Engineer: The site combines greasy side chains, exposed strand backbone and several arginines and lysines. How does a nanobody cover the hydrophobic parts while satisfying the polar groups around them? The target is an MPN domain-containing protein from Bacillaceae, possibly just one domain of it.

Target sequence: MFRELRVPLNPDAGAAAAVNQKFDFYNKNVVYINRSVLNEIINHCREDLPYEACGLLSGQHGRNEMMWKIRSTEKSPTSFAMDMKQVSAALSGMKKLSQTMTGMYHSHPSAAPLPSRDDIRNFHDPAAAYFIISFANRKTSVKCFKIIDHKAFQVKFEVIR

Starting nanobody: DVQLVESGGGLVNPGGSLRLSCAASGRTFSDNVYGWFRQAPGKEREFVVAIDSGGDTDDAVSLEGRFTISRDNAKNTVYLQINSLRPEDTAVYYCASSEYYIDNIGDPGSQFEYWGQGTLVTVSS

A model of the two together, with the target as the first chain:
């Protein structure tokens, strides 16, 4: 259940150097998420089965304290695309609450909780937490990543109240 | 909501063995993750061992494999087998559960949402 930090998921030629950076990054950068927010994420993702669900996270001081459900414009078990009107509304709502975007999530109804090439290519915020919820193998599992320079690094996270 | 009730604690001699039980109610047992924690007097609660819905287990390396978790889905019960008991194993032992598995969690305790009341194990010195 609890696992060591793994090598980058990106197949890039710089794997040895990225492994060293990933280990240091993992030990120094713990992501935090409120229990209620994680439960809301999982409930949303479960309700949207068999399709991929997605959304945004916000908070203060880098903590993931609020969830913003975003409609996927694709009804697909293997891909998603965020509705940009809802993204804009969520970003405006975050600003009104004096919060910043701290992360995002999406689900894999039947795939492992690992980001695809498209997930990595399409995300450009290295400070934000990237949560993937998987329902593969009749098991609900959660992994968290940071996407830096087109590479995904699994990061440790903690659930807070 | 899940309720967890531990039993099987008591006074044992060093070198002995003990099996703790955790009865789970209120939810589908087979889909949950279960774990055992312990808290010795004056110390922080520490992770002992966990088992997922598929039967895969993970244990604290410092406990040297003396602690084994198992589950019986037909009885909605989780077990902790403790072998080669030592005085330092004296603690209150807690059963815990969660509906989901968190990969690479920072604090094992934050994985678990529901907790039992605990059962005391005392190993005589």
């Amino acid at each position: 259940m609890f696992r060591e930090l793994r090598v980058p998921l990106n197949p890039d030629a710089g794997a040895a150097a990225a492994v060293n950076q990933k280990f240091d990054f993992y030990n120094k950068n713990v992501v935090y998420i409120n229990r209620s927010v994680l439960n809301e994420i999982i409930n949303h993702c479960r309700e949207d089965l068999p399709y991929e669900a997605c959304g945004l996270l916000s908070g203060q001081h880098g903590r993931n304290e609020m969830m913003w459900k975003i409609r996927s414009t694709e009804k697909s078990p293997t891909s998603f695309a965020m509705d940009m009107k809802q993204v804009s509304a969520a970003l405006s709502g975050m600003k009104k609450l004096s919060q910043t975007m701290t992360g995002m999530y999406h689900s894999h109804p039947s795939a492992a909780p690992l980001p695809s090439r498209d997930d990595i290519r399409n995300f450009h915020d290295p400070a934000a937490a990237y949560f993937i919820i998987s329902f593969a193998n009749r098991k609900t599992s959660v992994k968290c990543f940071k996407i830096i320079d087109h590479k995904a690094f699994q990061v440790k996270f903690e659930v807070i109240r | 909501d899940v309720q967890l009730v531990e039993s099987g604690g008591g006074l044992v001699n060093p070198g002995g063995s003990l099996r703790l039980s955790c009865a789970a109610s209120g939810r589908t047992f087979s889909d949950n993750v279960y774990g055992w924690f312990r808290q010795a007097p004056g110390k922080e609660r520490e992770f002992v061992v966990a088992i997922d819905s598929g039967g895969d287990t993970d244990d604290a390396v410092s406990l040297e494999g003396r602690f084994t978790i198992s589950r019986d889905n037909a009885k909605n019960t989780v077990y902790l087998q403790i072998n080669s008991l030592r005085p330092e194993d004296t603690a209150v032992y807690y059963c815990a559960s969660s509906e989901y598995y968190i990969d690479n969690i920072g604090d094992p305790g934050s994985q678990f949402e529901y907790w039992g009341q605990g059962t005391l194990v005392t190993v005589s010195s």

Analyst: It begins mostly with CDR3, which pairs with a target strand and reaches across to a helix, while CDR2 meets a neighboring loop. All structures and binding effects here are computed, not measured. Numbering is sequential along each chain, with no antibody scheme.

Engineer: What does F to M at position 112, in the binder's CDR3, do?

Analyst: F112 hydrogen bonds through its backbone to target R35. With methionine the candidate ranks far worse and has no reliable pose. Methionine has the same backbone, so the ring may matter indirectly, by supporting the loop's shape.

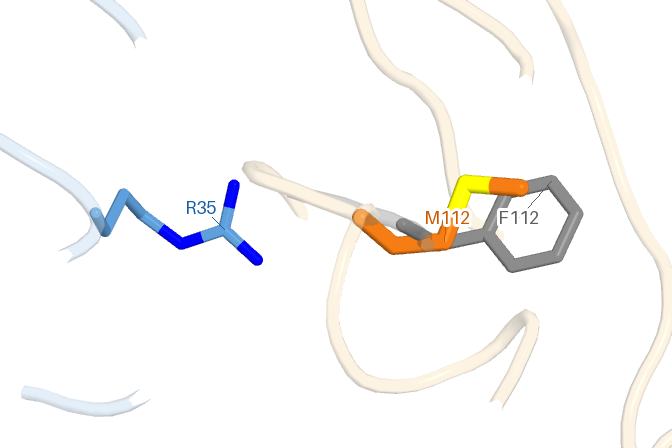
F to M at position 112 near target R35, with the old side chain gray, the new one orange and the target's residues blue. Only one of the repeated predictions is pictured each time, with dashes for its possible hydrogen bonds; only those that persist from model to model count as bonds in the text.

Engineer: And E to D at position 113, next door?

Analyst: E113 hydrogen bonds to N39 on the target helix. Predicted affinity decreases sharply, and the binding geometry becomes uncertain. Aspartate keeps the charge but is one methylene shorter, so reach may be the problem.

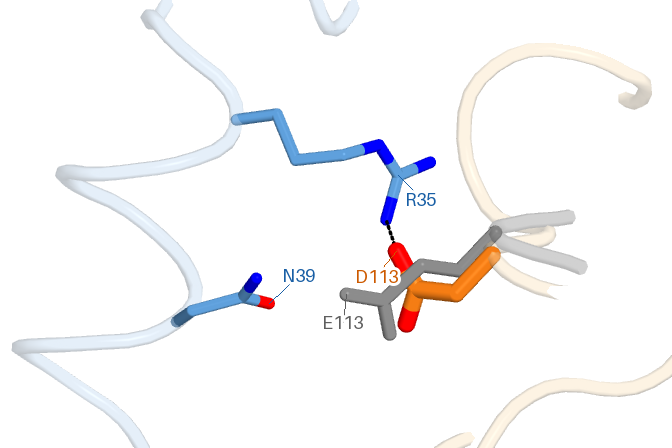
E to D at position 113, with target R35 and N39.

Engineer: How about S to I at position 110?

Analyst: This CDR3 serine also uses its backbone to bond with target R35. The mutation is predicted to impair binding severely, with no trustworthy placement of the nanobody. A bulky, beta-branched residue may crowd this stretch or restrict its backbone.

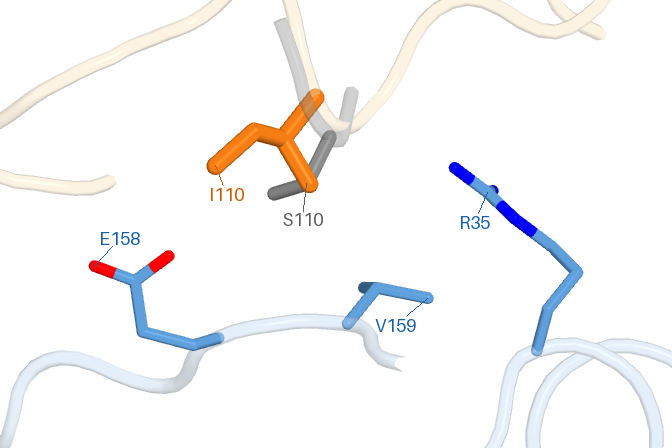
S to I at position 110, with target R35, E158 and V159.

Engineer: What if CDR3 reverses a charge, with E to R at position 99?

Analyst: E99 only grazes target T140. The candidate ranks much worse, and its pose is unresolved. That faint contact explains little, but an added positive charge plausibly suits this basic site poorly.

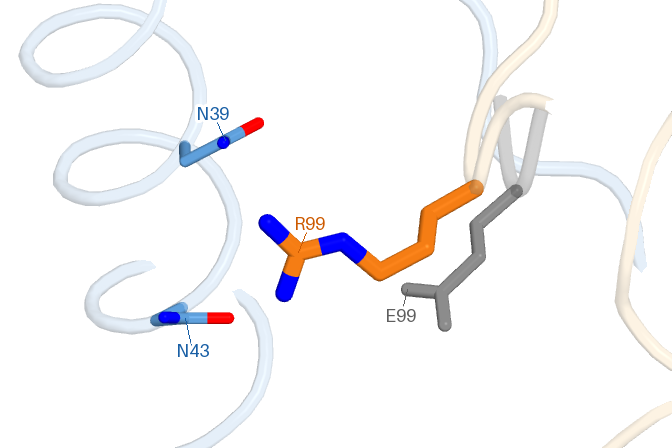
E to R at position 99, with target N39 and N43.

Engineer: What happens with Y to W at position 101?

Analyst: Y101 rests against target K139 and S141, and its backbone pairs with T140 and V142. Predicted affinity is far lower, with no dependable pose. The larger indole may not fit while that pairing holds. The starting sequence remains the working design.

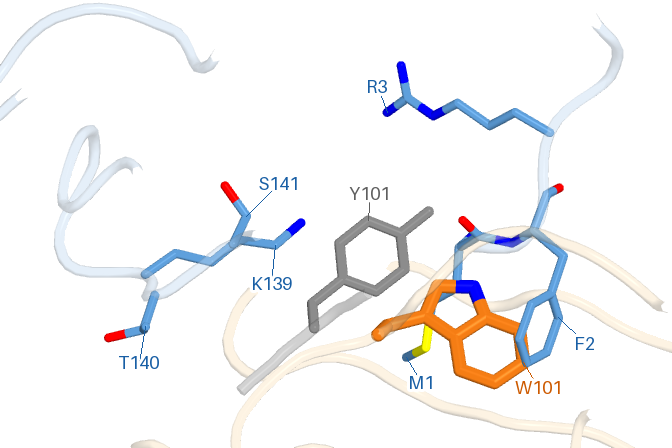
Y to W at position 101, laid onto the earlier pose, with target F2, K139, T140 and S141.

Engineer: Suppose Y to F at position 101 comes with I to L at position 102.

Analyst: Y101 holds the strand as before, and I102 lies against target L38 and F157. The pair is predicted to improve binding greatly and becomes the working design. F101 keeps the backbone pairing and the S141 contact, though not K139, while L102 adds target V142. Further along the binder, N104 gains a backbone bond with target F157, I105 settles against that residue, and G106 bonds to E158. Leucine, branching farther from the backbone, may fill the hydrophobic patch better, but neither mutation is seen alone.

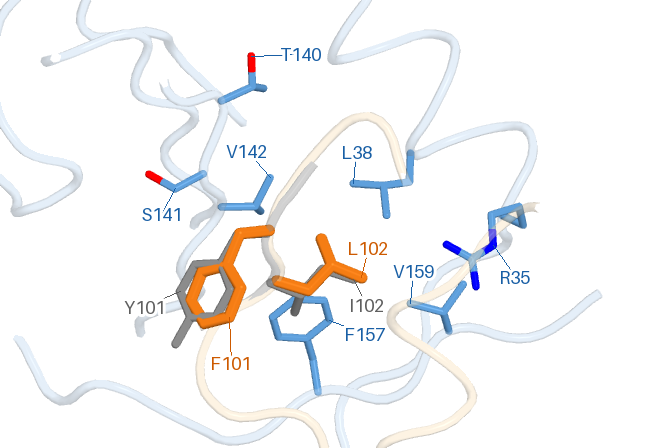
Y to F at position 101 and I to L at position 102, with target L38, S141, V142 and F157.

Engineer: In CDR2, what about D to K at position 52 with S to Y at position 53?

Analyst: D52 forms a salt bridge with target K139, and S53 brushes R138 and K139. This candidate ranks far worse and cannot be placed reliably. Lysine facing lysine is a likely cost, although the bulky tyrosine could contribute.

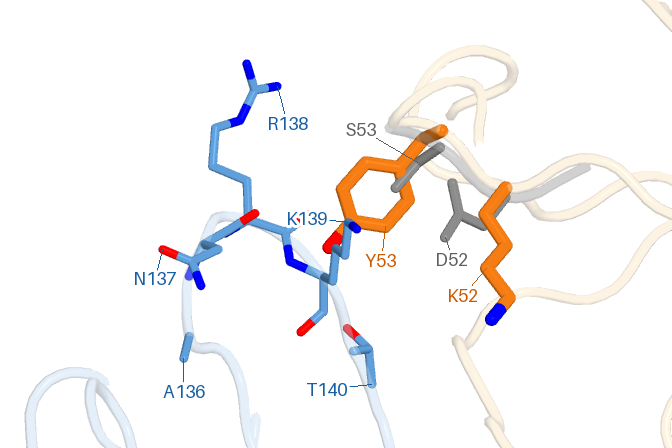
D to K at position 52 and S to Y at position 53, laid onto the earlier pose, with target N137, R138 and K139.

Engineer: Back in CDR3, how does D to F at position 107 fare?

Analyst: D107 has only marginal contact with target E158, another acid. Predicted affinity decreases steeply, and the pose is uncertain. The contacts don't explain this; perhaps the loop needs a small polar residue here.

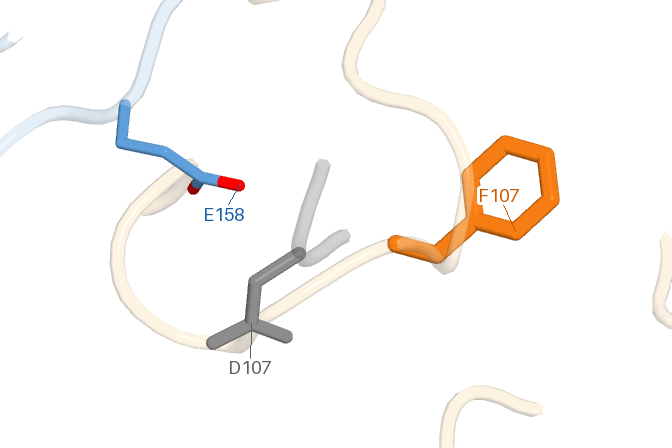
D to F at position 107, laid onto the earlier pose, with target E158.

Engineer: And I to V at position 105?

Analyst: I105 leans on target F157. Predicted affinity is essentially unchanged, so the working design keeps isoleucine. Valine just skims target F2, K156, F157 and E158. Binder D103 gains a hydrogen bond to target Q154, while G106 loses its bond to E158. The extra carbon apparently matters little.

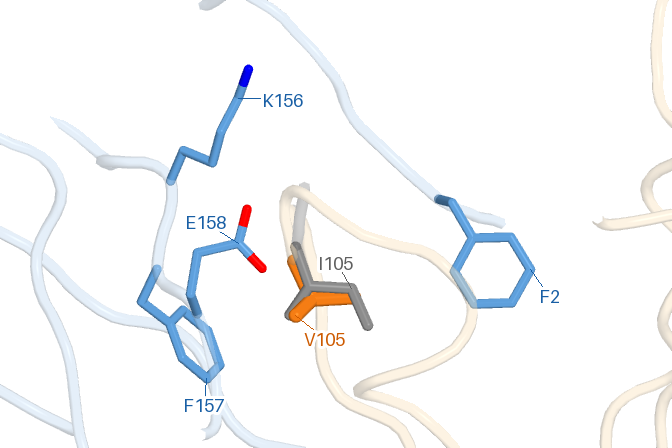
I to V at position 105, with target F2, K156, F157 and E158.

Engineer: What about S to P at position 53, G to N at position 54 and S to G at position 110 together?

Analyst: S53 lightly contacts target R138 and K139, G54 grazes K139, and S110 has its backbone bond to R35. The candidate ranks better, and all three mutations enter the working design. P53 now sits against target K139, N54 hydrogen bonds to the backbone of N137, and G110 keeps the R35 bond. Binder D103 gains the Q154 bond, while the contacts of F101 with target S141, I105 with F157 and G106 with E158 drop away. Proline may stiffen CDR2 and glycine may ease CDR3, but their shares cannot be separated.

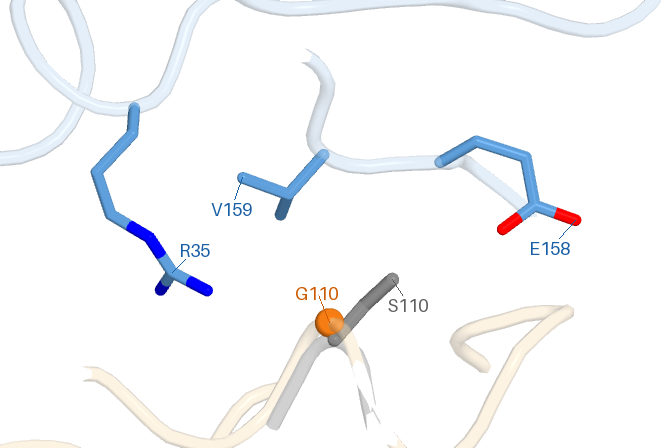
S to G at position 110, with target R35, E158 and V159.

Engineer: What follows from L to V at position 102 plus P to F at position 108?

Analyst: L102 nestles among target L38, V142 and F157, whereas P108 has no persistent target contact. Predicted affinity is much lower, without a credible pose. Valine may underfill the patch, or losing proline may loosen CDR3.

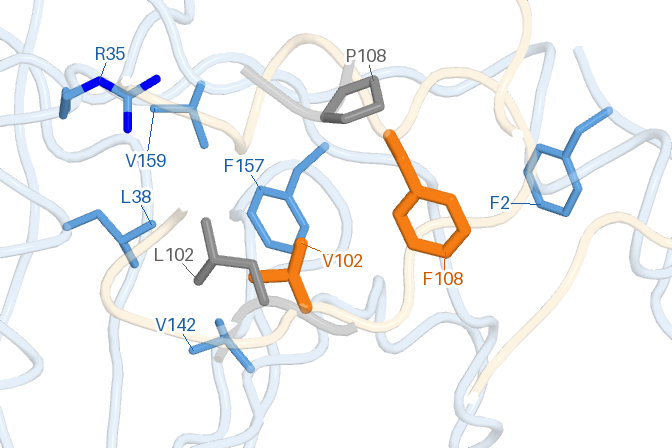
L to V at position 102 and P to F at position 108, with target F2, L38, V142 and F157.

Engineer: Does D to E at position 56 matter?

Analyst: This CDR2 aspartate has no lasting contact with the target. The candidate ranks about the same and is not carried forward. Glutamate finds no steady partner either, as might be expected of a like-charged swap outside the interface.

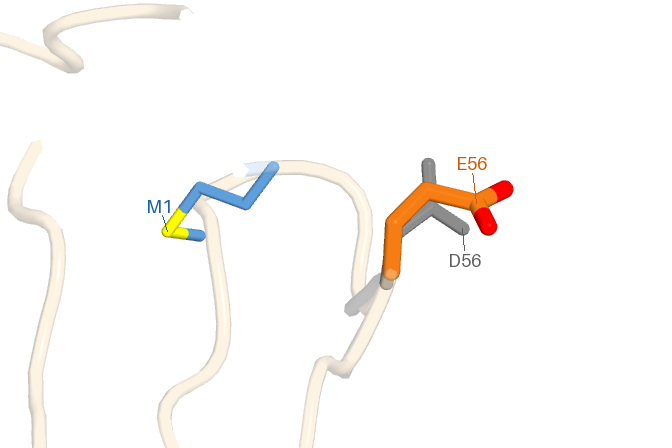
D to E at position 56, with target M1.

Engineer: How about L to Y at position 102 with E to H at position 113?

Analyst: L102 occupies the hydrophobic patch, and E113 now only brushes target R35 and N39. Together they are predicted to impair binding strongly, leaving the pose in doubt. Tyrosine may be too large and polar for the patch, and histidine removes a negative charge near R35. Either could be responsible.

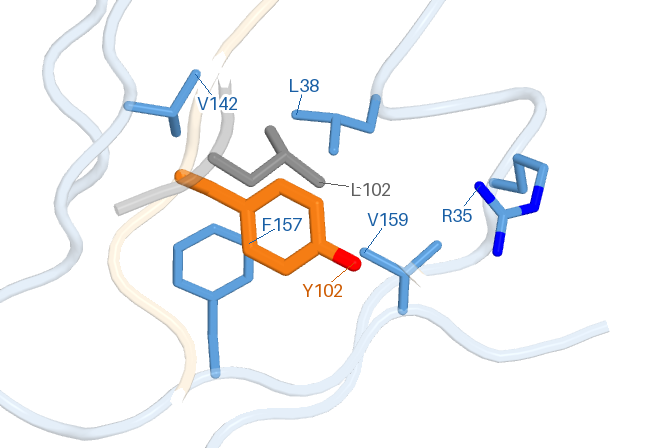
L to Y at position 102, with target L38, V142 and F157.

Engineer: And D to F at position 52, L to R at position 102 and G to A at position 109?

Analyst: D52 lies against target K139 and pairs with its charge, L102 contacts L38, V142 and F157, and G109 skims R35. The candidate ranks far worse, with no settled pose. Removing a salt bridge and putting charge into a greasy patch are both plausible costs. Alanine's own effect is unknown.

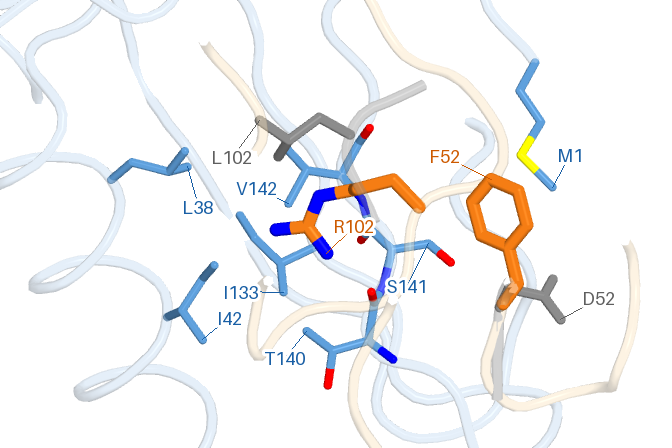
L to R at position 102 and D to F at position 52, laid onto the earlier pose, with target L38, I42, T140 and V142.

Engineer: What does G to Q at position 109 do by itself?

Analyst: The glycine makes only glancing contact with target R35. Predicted affinity increases, and Q109 joins the working design. Glutamine's contact with R35 is just as faint, so the contacts don't account for the gain. Replacing glycine might reduce the loop's flexibility.

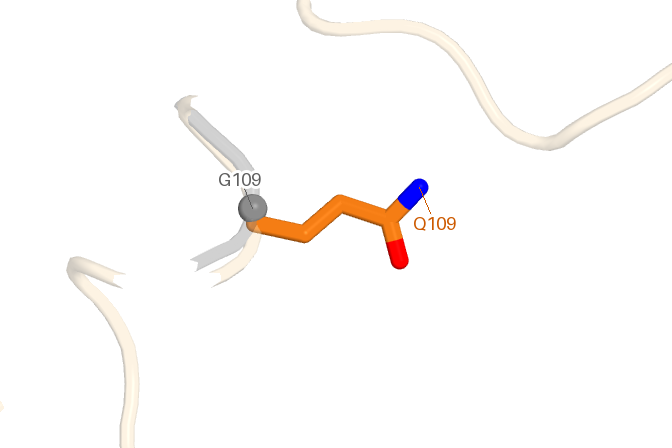
G to Q at position 109, with no target residue close enough to draw.

Engineer: What about Y to F at position 100?

Analyst: Y100 hydrogen bonds to target R35 and N39 and lies against L38, I42 and T140. This candidate ranks worse, so tyrosine stays. Phenylalanine keeps all the ring contacts but loses both hydrogen bonds, which suggests that the hydroxyl helps by satisfying the helix's polar groups.

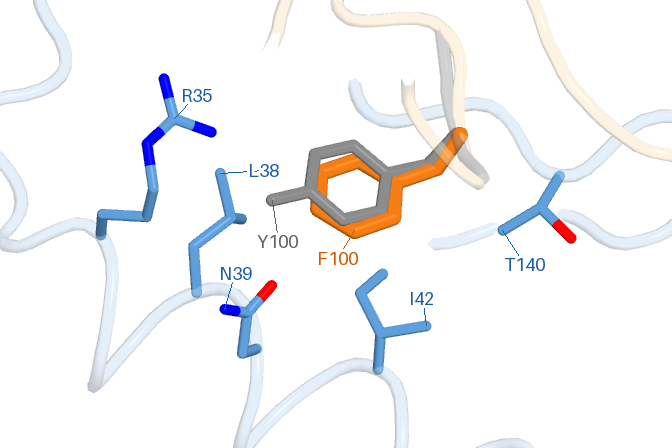
Y to F at position 100, with target R35, L38, N39, I42 and T140.

Engineer: And if Y to F at position 100 comes with P to L at position 53 and G to D at position 106?

Analyst: Y100 holds the helix, P53 rests on target K139, and G106 pairs backbone to backbone with F157. Predicted affinity is far lower, and no pose is convincing. The phenylalanine alone costs less, so the other mutations probably add to the loss. Aspartate might strain the backbone at 106, or leucine might loosen CDR2.

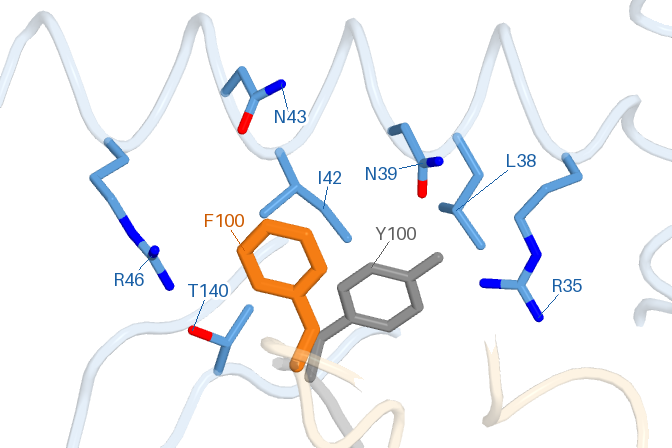
Y to F at position 100, with target R35, L38, N39 and I42.

Engineer: How does F to W at position 112 fare?

Analyst: F112 still makes its backbone bond to target R35. Tryptophan is predicted to impair binding heavily. The pose shifts, and W112 only grazes R35. Binder Y100 loses its bond to target N39, L102 leaves L38, and D103 loses its backbone pairing with V142. Since methionine also ranks far worse, phenylalanine's particular shape may hold CDR3 in register.

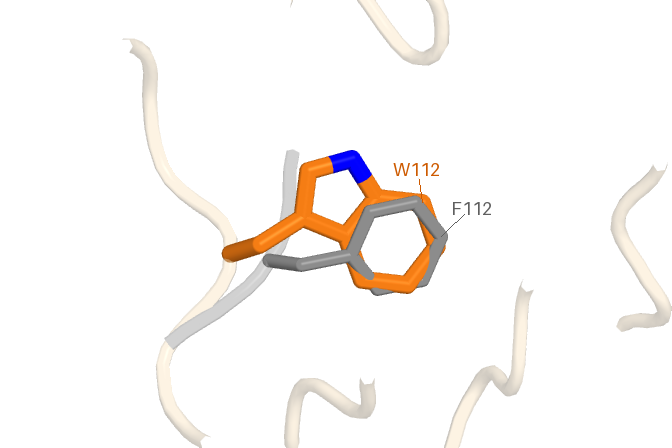
F to W at position 112, with the old binder laid onto the new pose and no target residue close enough to draw.

Engineer: Which design is best overall?

Analyst: The working design carrying P53, N54, F101, L102, Q109 and G110. It ranks far better than the start, and its predicted interface is confident.

Final nanobody: DVQLVESGGGLVNPGGSLRLSCAASGRTFSDNVYGWFRQAPGKEREFVVAIDPNGDTDDAVSLEGRFTISRDNAKNTVYLQINSLRPEDTAVYYCASSEYFLDNIGDPQGQFEYWGQGTLVTVSS

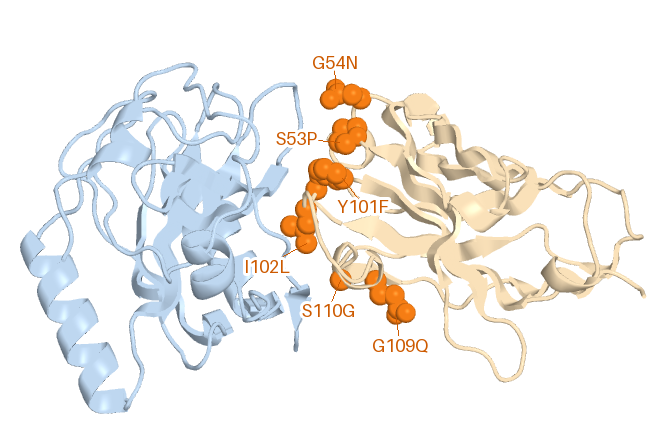
The whole final complex, with the target pale blue, the binder pale orange and side chains that differ from the start as orange spheres.

Engineer: So what does this target want from a binder?

Analyst: The predictions favor a CDR3 whose backbone pairs with target T140, V142 and F157, through binder positions 101, 103, 104 and 106. They favor phenylalanine at 101 together with leucine at 102, the latter filling the patch of target L38, V142 and F157. Position 100 does better with tyrosine, offering both a ring and a hydroxyl to the helix.

Acids suit the basic rim: in the final model, binder D52 pairs with target K139, E99 with R46, and D103 with K143. In CDR2, P53 and N54 fit against the target loop from N137 to K139. Near target R35, the favored binder residues are glutamine at 109, a small residue at 110, phenylalanine at 112 and glutamate at 113.

The predictions argue against tryptophan at 101 or 112, phenylalanine at 107 and a positive charge at 99. Positive charge at 52 and smaller, aromatic or charged residues at 102 also look unfavorable, though those appear only alongside other mutations. Conservative swaps at 56 and 105 make little predicted difference.